# Antibody Fv variants against a Lachnospiraceae ubiquitin-like domain-containing protein

Target, a ubiquitin-like domain-containing protein from Lachnospiraceae: MIKSRLIMPEINQEFDVQYNENAQVCDVITDTLDVVSQYLRTGYVNREHWALVLPREGMVMDPDRTLKSYHVENGDKLILM

Starting Fv, numbered sequentially along each chain: VH: QVQLQESGPGLVKPSQTLSLTCSFSGFSLTNGAVSVGWIRQPSGKGLEWLAHISASDYKFYNPSLKSRLTISKDTSKNQVSLKITSVTAADTAVYFCARIMRVRRNFDSWGQGTLVTVSS VL: DIQMTQSTSSLSASVGDRVTITCRASQSIPRRLNWYQQKPGKAVKLLIYWASTLESGVPSRFSGSGSGTDYTLTISSLQQEDFATYFCQQGLTDSFTFGQGTKLEIK

The two are predicted to dock like this:
Amino acid sequence: MIKSRLIMPEINQEFDVQYNENAQVCDVITDTLDVVSQYLRTGYVNREHWALVLPREGMVMDPDRTLKSYHVENGDKLILM
Amino acid sequence: QVQLQESGPGLVKPSQTLSLTCSFSGFSLTNGAVSVGWIRQPSGKGLEWLAHISASDYKFYNPSLKSRLTISKDTSKNQVSLKITSVTAADTAVYFCARIMRVRRNFDSWGQGTLVTVSS
Amino acid sequence: DIQMTQSTSSLSASVGDRVTITCRASQSIPRRLNWYQQKPGKAVKLLIYWASTLESGVPSRFSGSGSGTDYTLTISSLQQEDFATYFCQQGLTDSFTFGQGTKLEIK
């Protein structure tokens, strides 16, 4: 499991999250959106495209890759936008 | 603006290889936000997903057909191709290509489809 | 594999009717459910994704609901152009599966 700081600029929120390092980025995004909507007691934030960004590497993560393949480590920041 | 169009042989003999090409416009396979896939529909029947391919060349195949399927892309031509080996009459169907929204896991834009008939 | 079942293969209705089409998944797919419309000679059209979110350009008379294994598509006031076949599809896994379809016919 990887502990990360998740940043959602659109709603001006940050979360401490824990992910399976073998999860695909697309599942990380959808699971995060589910948890955030439940926590805020709102519907999903509706965007045409969602992306997960790894600021340490300066890159937008490919939805088909795993967190492990990007070498995401405990304490990394992730931006969901 | 997003458009996809299937091209195929129309008629294929049993035991031969069926080759299909999807040409698309209004987007490109340059990042992981979208992929392109193939779905088929036998006459009077439901939809069956066959395969899809991402910009990074990740390939996904329907498990029941995997041994007969090969998907590939030509990013510079905005084309995705599917080969189905050892065809039988059961492969007679309308074949669609469609854009897949990777996070939403839906098929947001479809081609019109192309009929392929397997007959001796 | 996740099996998607649309128990009604066809139904008849009149313009102005409220119509409900159901879809059941063989396991929980927490709102990872999409709806499509198919008309003869036309491209398949995405209507709804994530169970209840309307695709851009889809009329507001279409709505979706459900959770877990049970999902519905509702047309609140049926129009002439809504006679078509409707499919559900699970988006939980990359091994996509569709329901068998429900054909909506003019009474």

All structures and binding outcomes described here were predicted by computation rather than measured.

1. Calculations indicated that heavy-chain F60N/light-chain W50Y disfavored complex formation relative to the starting design. Heavy-chain Phe60 had rested against target Asp64, and light-chain Trp50 against target Leu33 and Tyr44. Both replacements were smaller and may have covered less surface, but the mutant could not be placed reliably on the target. The start remained the working design.

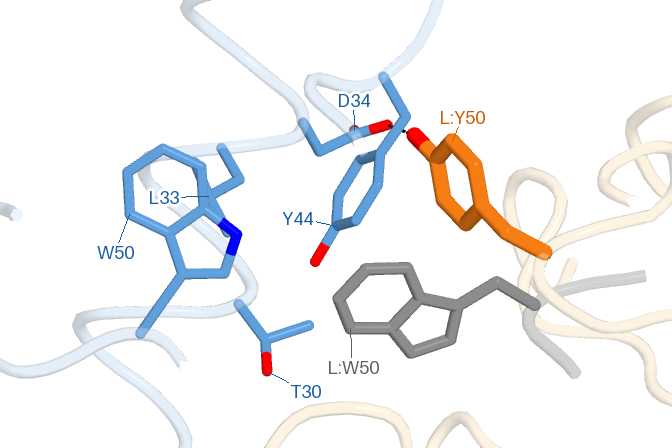
Light-chain W50Y is shown with the old side chain in gray, the new one in orange, and target Thr30, Leu33, Asp34, Tyr44 and Trp50 in blue. Throughout, dashed lines are the polar contacts of just the one model drawn; some don't hold up in repeat predictions, and the text doesn't count them.

2. Set against heavy-chain Y58Q/light-chain W50L, the working design was predicted to be the better binder. The mutations removed the ring of heavy-chain Tyr58 from target Asp64 and Arg65, and that of light-chain Trp50 from target Leu33 and Tyr44. Lost aromatic packing was a plausible cause, although no dependable structure emerged and the two effects could not be separated.

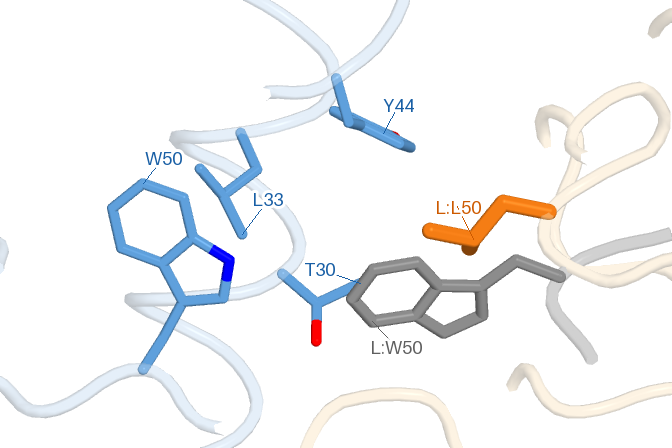
Light-chain W50L is shown with target Thr30, Leu33, Tyr44 and Trp50.

3. For heavy-chain G32A/light-chain D94I, the predicted direction of binding was downward. Heavy-chain Gly32 had only grazed target Asp62 and Pro63, while light-chain Asp94 had sat near the like charge of target Asp64. Removing that charge might have been expected to help, so the old contacts did not explain the loss, and the new ones were uncertain.

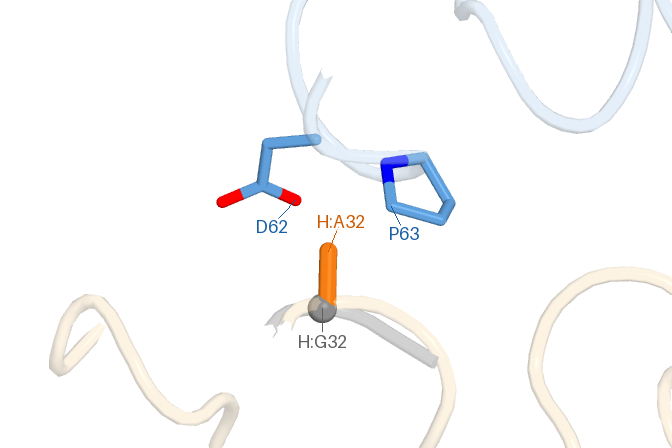
Heavy-chain G32A is laid onto the earlier design's pose beside target Asp62 and Pro63.

4. The heavy-chain V103I mutant was expected to bind about as tightly as the working design, and was not kept. In CDR-H3, Val103 had packed against target Ile29, and the longer isoleucine also reached Cys26 and Pro63. Heavy-chain Ala33 gained contact with target His49, but heavy-chain Arg104 lost its hydrogen bond to the backbone of target Glu48, perhaps cancelling the gains.

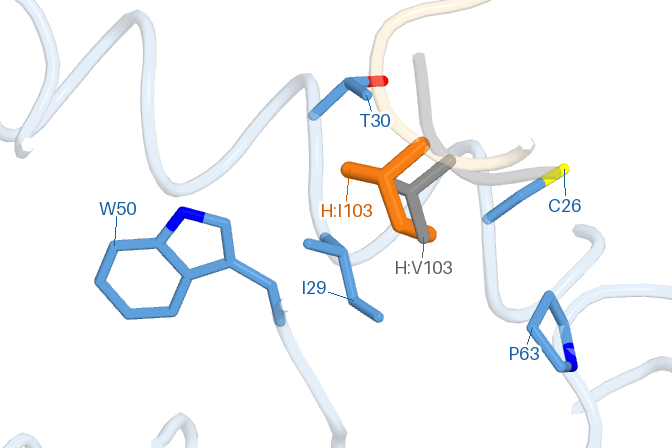
Heavy-chain V103I is shown among target Cys26, Ile29, Thr30, Trp50 and Pro63.

5. With heavy-chain R104S/light-chain T53L, the modelled interaction lost strength against the working design. Heavy-chain Arg104 had hydrogen-bonded to the backbone of target Arg47 and Glu48 and leaned on Glu48, whereas light-chain Thr53 had scarcely met target Asn46. Serine was probably too short to replace those arginine contacts, but the mutant's placement was unresolved and neither mutation was tested alone.

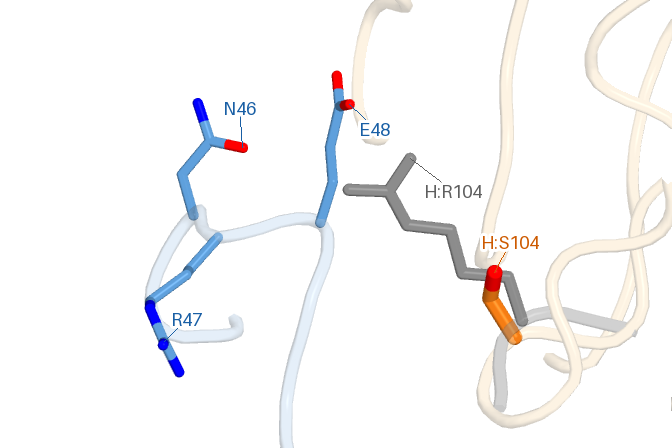
Heavy-chain R104S is shown with target Asn46, Arg47 and Glu48.

6. Heavy-chain S54D/V103E was predicted to leave the Fv binding far less tightly. Heavy-chain Ser54 had formed a hydrogen bond with target Asp64, and heavy-chain Val103 had lain against target Ile29. No trustworthy complex was obtained. By inference, one new carboxylate faced another acid and the other faced a nonpolar side chain, and either could have been costly.

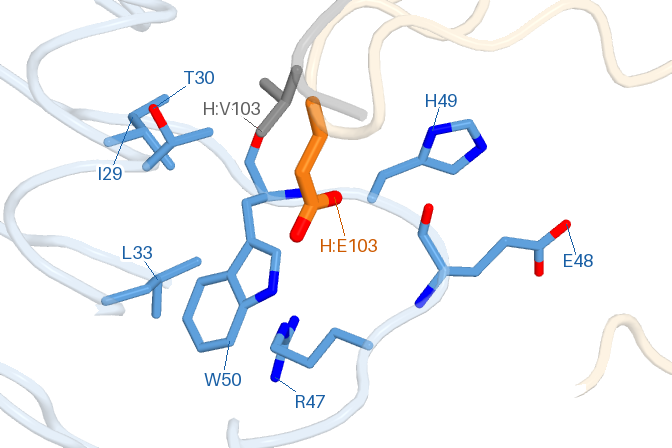
Heavy-chain V103E is laid onto the earlier design's pose near target residues including Ile29, Leu33, Glu48 and Trp50.

7. Calculations indicated that heavy-chain F60Y strongly favored complex formation, and this mutant became the working design. In CDR-H2, Phe60 had simply packed against target Asp64, whereas Tyr60 hydrogen-bonded to target Gln24 and Asp64. Tyrosine kept the ring and added a hydroxyl able to donate and accept hydrogen bonds, which apparently suited this polar patch.

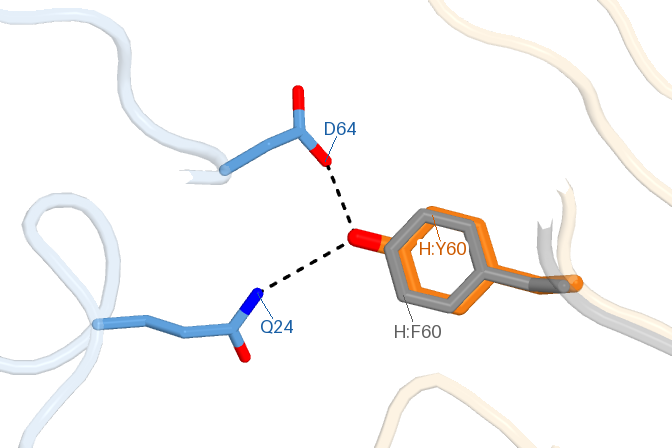
Heavy-chain F60Y is shown with target Gln24 and Asp64.

8. Compared with heavy-chain G32K/R105T, the working design was by far the better predicted binder. Heavy-chain Arg105 had made a salt bridge to target Asp27 and a hydrogen bond to Gln24, which threonine was unlikely to preserve. Lysine also added bulk where heavy-chain Gly32 had skimmed target Asp62, Pro63 and Asp64. The mutant had no reliable binding geometry, and either change could have been responsible.

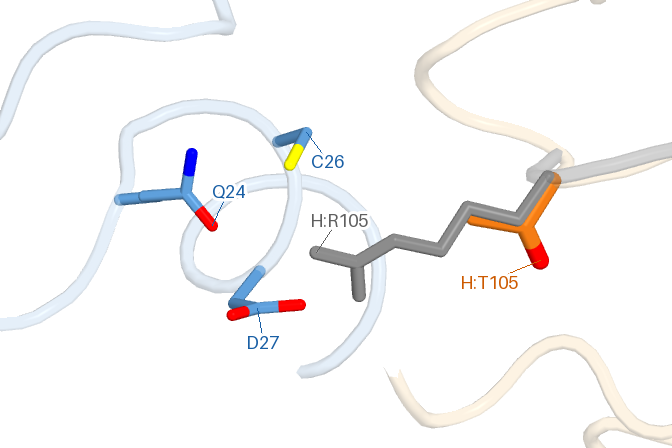
Heavy-chain R105T is laid onto the earlier design's pose beside target Gln24, Cys26 and Asp27.

9. For heavy-chain G32E, predicted binding moved sharply downward. Gly32 in CDR-H1 had made only glancing contact with target Asp62, Pro63 and Asp64, and the glutamate's position could not be established. Repulsion was a reasonable inference, since the mutation introduced a negative charge next to an already acidic loop.

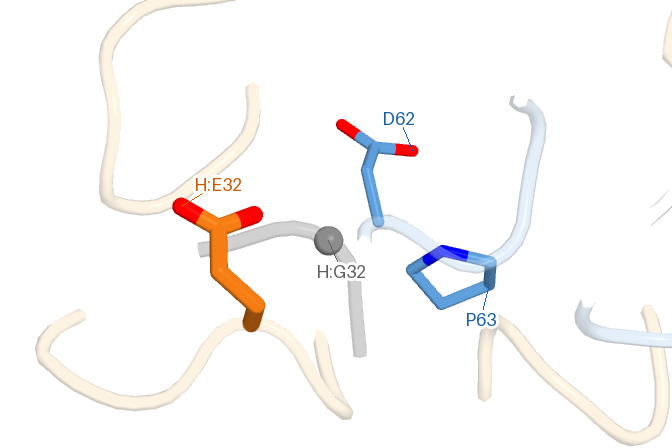
Heavy-chain G32E is shown with target Asp62 and Pro63.

10. The heavy-chain M101L mutant was expected to hold the target about as tightly as the working design, which stayed unchanged. Met101 in CDR-H3 had contacted target Glu48 and His49, and leucine retained only Glu48. Heavy-chain Asp108 also came near the like charge of that glutamate. A nonpolar side chain of similar size seemed an adequate substitute despite these shifts.

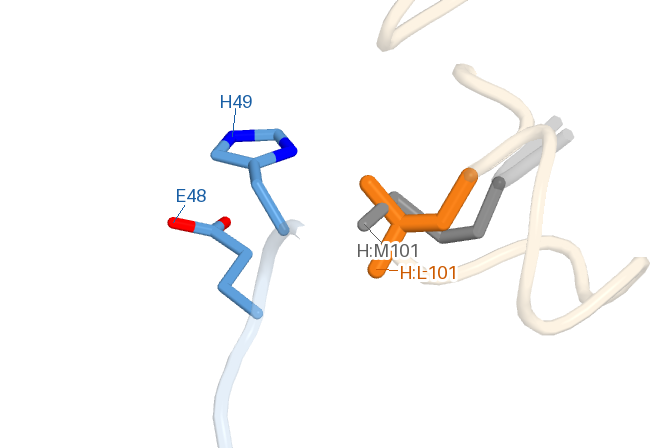
Heavy-chain M101L is shown with target Glu48 and His49.

11. With heavy-chain M101Y/V103M, the computed interaction lost a great deal of strength. Tyr101 kept the old methionine's packing against target Glu48 and hydrogen-bonded to the backbone of Glu48 and His49. Heavy-chain Met103 extended beyond target Ile29 to Thr30 and Trp50. However, light-chain Arg32 lost its hydrogen bond to target Thr30, and light-chain Trp50 parted from target Leu33. The bulkier pair may have gained its local contacts at the light chain's expense.

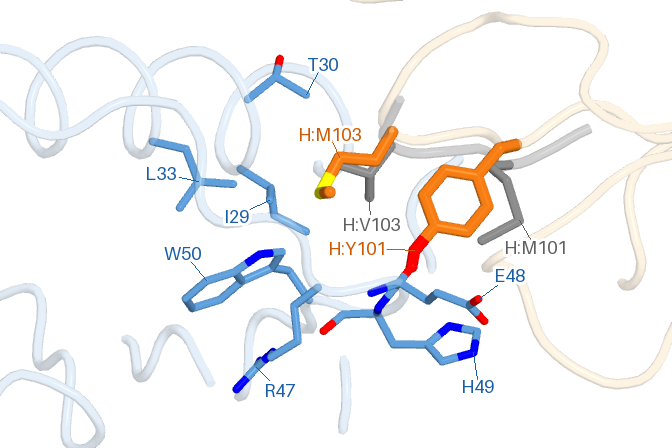
Heavy-chain M101Y/V103M is shown with target residues including Ile29, Thr30, Glu48, His49 and Trp50.

12. Light-chain P30M left predicted binding about as tight as before, and was not carried forward. Pro30 in CDR-L1 had only brushed target Asp34, and methionine did the same. The longer side chain apparently found nothing to pack against at this edge of the interface.

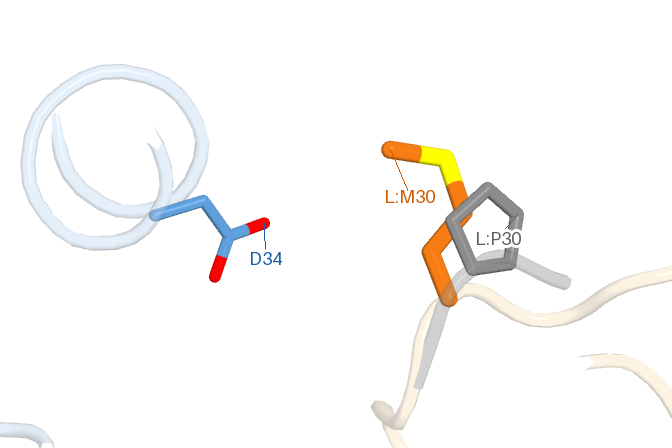
Light-chain P30M is shown with target Asp34.

13. Calculations indicated that light-chain P30S was roughly neutral toward complex formation, so the working design stood. Serine, like proline, made marginal contact with target Asp34, although nearby light-chain Arg32 gained packing against target Thr30. Together with the methionine result, this suggested that light-chain position 30 tolerated quite different side chains.

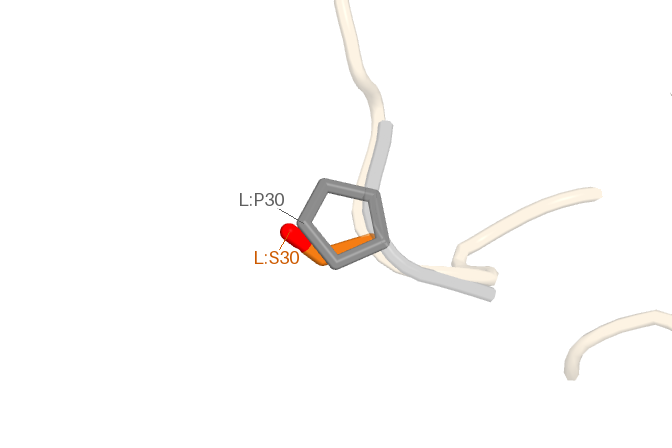
Light-chain P30S is shown with no target residue close enough to be drawn.

14. Against light-chain D94T, the working design remained the better predicted binder. Asp94 in CDR-L3 had lightly touched target Gln24, and threonine lightly touched Asp64. The larger changes were in the heavy chain, where Arg102 and Arg105 gained salt bridges to target Asp62 and Asp64, respectively, and Val103 reached target Pro63. Meanwhile, heavy-chain Ser56 lost its hydrogen bond to target Asp62, and heavy-chain Tyr58 left target Asp64 and Arg65. These CDR-H2 losses may have outweighed the new charge pairs.

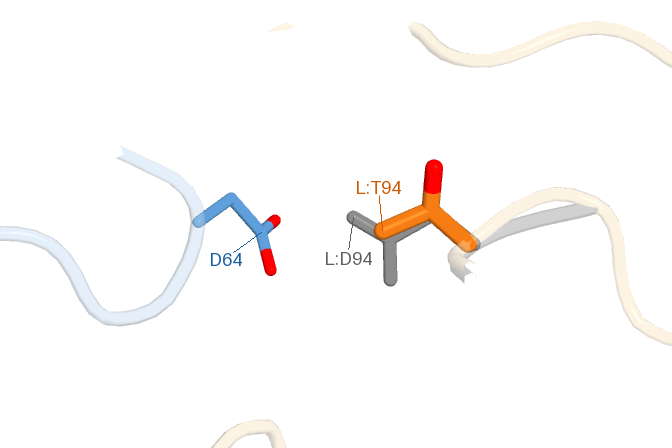
Light-chain D94T is shown near target Asp64, with the old binder laid onto the new pose.

15. For heavy-chain G32I/M101L, the predicted direction of binding was upward, and both mutations entered the working design. Heavy-chain Ile32 packed against target Asp62 and Pro63, which glycine had hardly reached, and heavy-chain Tyr60 added packing on target Asp64. Heavy-chain Leu101 again kept target Glu48 but not His49, with heavy-chain Asp108 close to the glutamate. Because M101L alone had been neutral, the gain probably came from isoleucine filling space beside the acidic loop without adding charge.

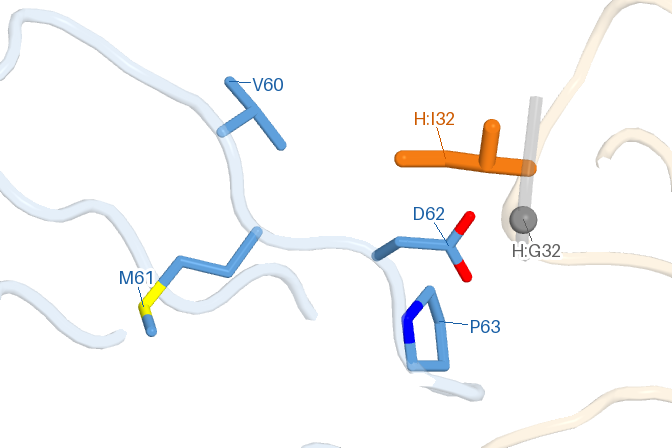
Heavy-chain G32I is shown with target Val60, Met61, Asp62 and Pro63.

16. The heavy-chain L101S mutant was expected to bind more weakly than the working design. Leucine had rested on target Glu48, while serine made no lasting contact. Heavy-chain Arg99 lost its salt bridge to target Glu48, and heavy-chain Ala33 and Val103 lost their packing on target His49 and Trp50, respectively. A hydrogen bond gained between heavy-chain Arg104 and the target Glu48 backbone did not compensate. Position 101 seemed to need nonpolar bulk to support its neighbors.

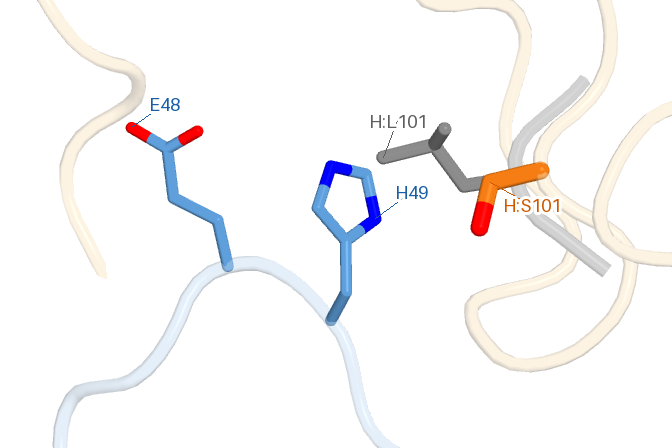
Heavy-chain L101S is shown with target Glu48 and His49.

17. With heavy-chain R104F, the modelled interaction gained strength, and the mutant became the working design. Arginine had hydrogen-bonded to the backbone of target Arg47, whereas phenylalanine nestled among target Thr30, Leu33, Val45, Glu48 and Trp50. New contacts joined heavy-chain Leu101 to target His49, heavy-chain Asn106 to target Glu48, and light-chain Tyr49 to target Arg47. The heavy chain gave up the Arg99 salt bridge and the packing made by Ala33 and Tyr60. Burying a ring in this partly hydrophobic pocket was presumably worth more than those losses.

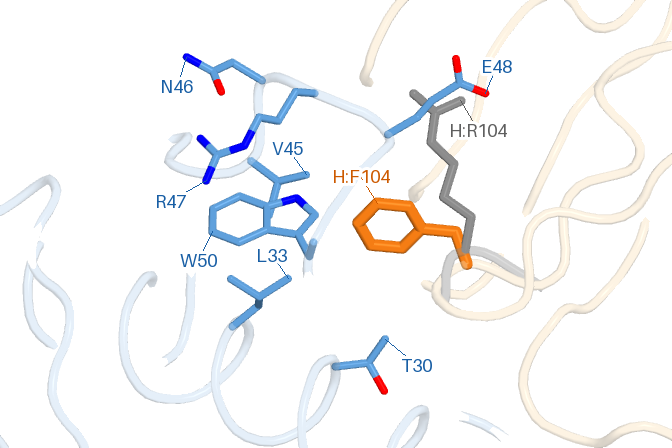
Heavy-chain R104F is shown among target residues including Thr30, Leu33, Val45, Glu48 and Trp50.

18. Light-chain Y49N was predicted to leave the Fv binding much less tightly, and was not kept. Although a framework residue, Tyr49 had lain against target Arg47 and Glu48 and hydrogen-bonded to the Glu48 backbone. The shorter asparagine held no consistent contact, and heavy-chain Leu101 and Asn106 also lost their grip on target Glu48. Heavy-chain Asp108 was no longer near that like charge, but any relief was insufficient. The tyrosine appeared to help seat this target loop against CDR-H3.

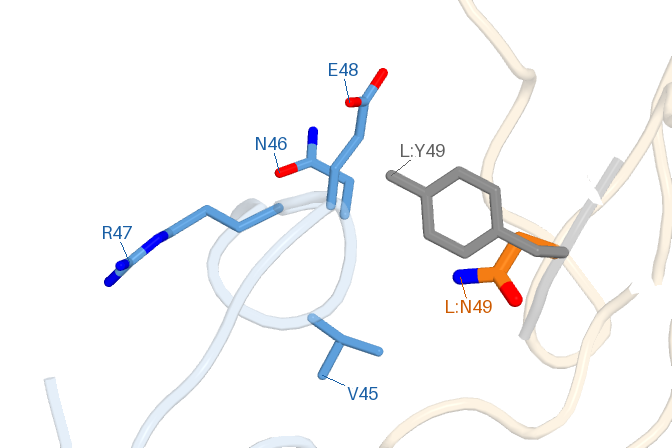
Light-chain Y49N is shown with target Val45, Asn46, Arg47 and Glu48.

The best design overall was mutant 17, carrying heavy-chain G32I/F60Y/M101L/R104F and an unchanged light chain. It was predicted to bind far better than the start, with a confidently modelled interface.

Final sequence: VH: QVQLQESGPGLVKPSQTLSLTCSFSGFSLTNIAVSVGWIRQPSGKGLEWLAHISASDYKYYNPSLKSRLTISKDTSKNQVSLKITSVTAADTAVYFCARILRVFRNFDSWGQGTLVTVSS VL: DIQMTQSTSSLSASVGDRVTITCRASQSIPRRLNWYQQKPGKAVKLLIYWASTLESGVPSRFSGSGSGTDYTLTISSLQQEDFATYFCQQGLTDSFTFGQGTKLEIK

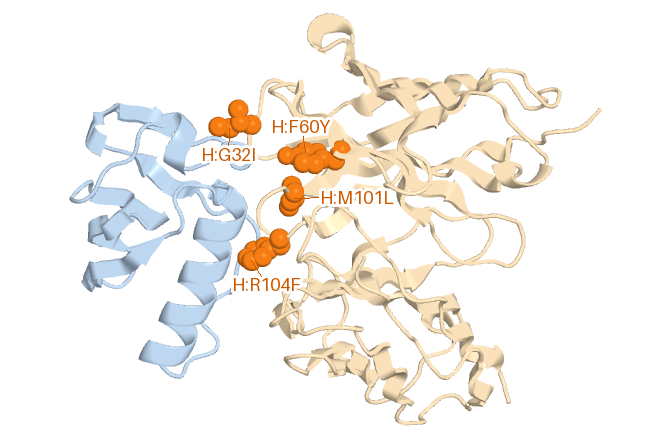
The whole final complex is shown with the target in pale blue, the binder in pale orange, and side chains that differ from the start as orange spheres.

For this target, the predictions favored nonpolar packing combined with polar partners for its many acids. On the heavy chain, the clearest preferences were tyrosine at 60, bonding to target Gln24 and Asp64, and phenylalanine at 104, in the pocket around target Leu33, Val45 and Trp50. Isoleucine at heavy-chain 32 appeared to suit target Asp62 and Pro63. Medium-sized nonpolar residues served at heavy-chain 101 (leucine or methionine) and 103 (valine or isoleucine). On the light chain, Tyr49 was strongly preferred over asparagine, while position 30 was permissive.

The rest of the modelled interface relied on heavy-chain Arg102 and Arg105 pairing with target Asp64 and Asp27, and light-chain Arg32 with target Asp31 and Asp34. Heavy-chain Ser56 supplied a hydrogen bond, and heavy-chain Tyr58 and light-chain Trp50 supplied aromatic packing, although none of these residues was tested alone.

The predictions disfavored glutamate at heavy-chain 32, serine at heavy-chain 101 and threonine at light-chain 94. They also disfavored paired mutations that added acids, trimmed the contacting aromatics, replaced a CDR-H3 arginine with a small polar residue, or enlarged heavy-chain 101 and 103 together. Extra local contacts did not ensure better predicted binding, particularly when CDR-H2 or the light chain lost its hold.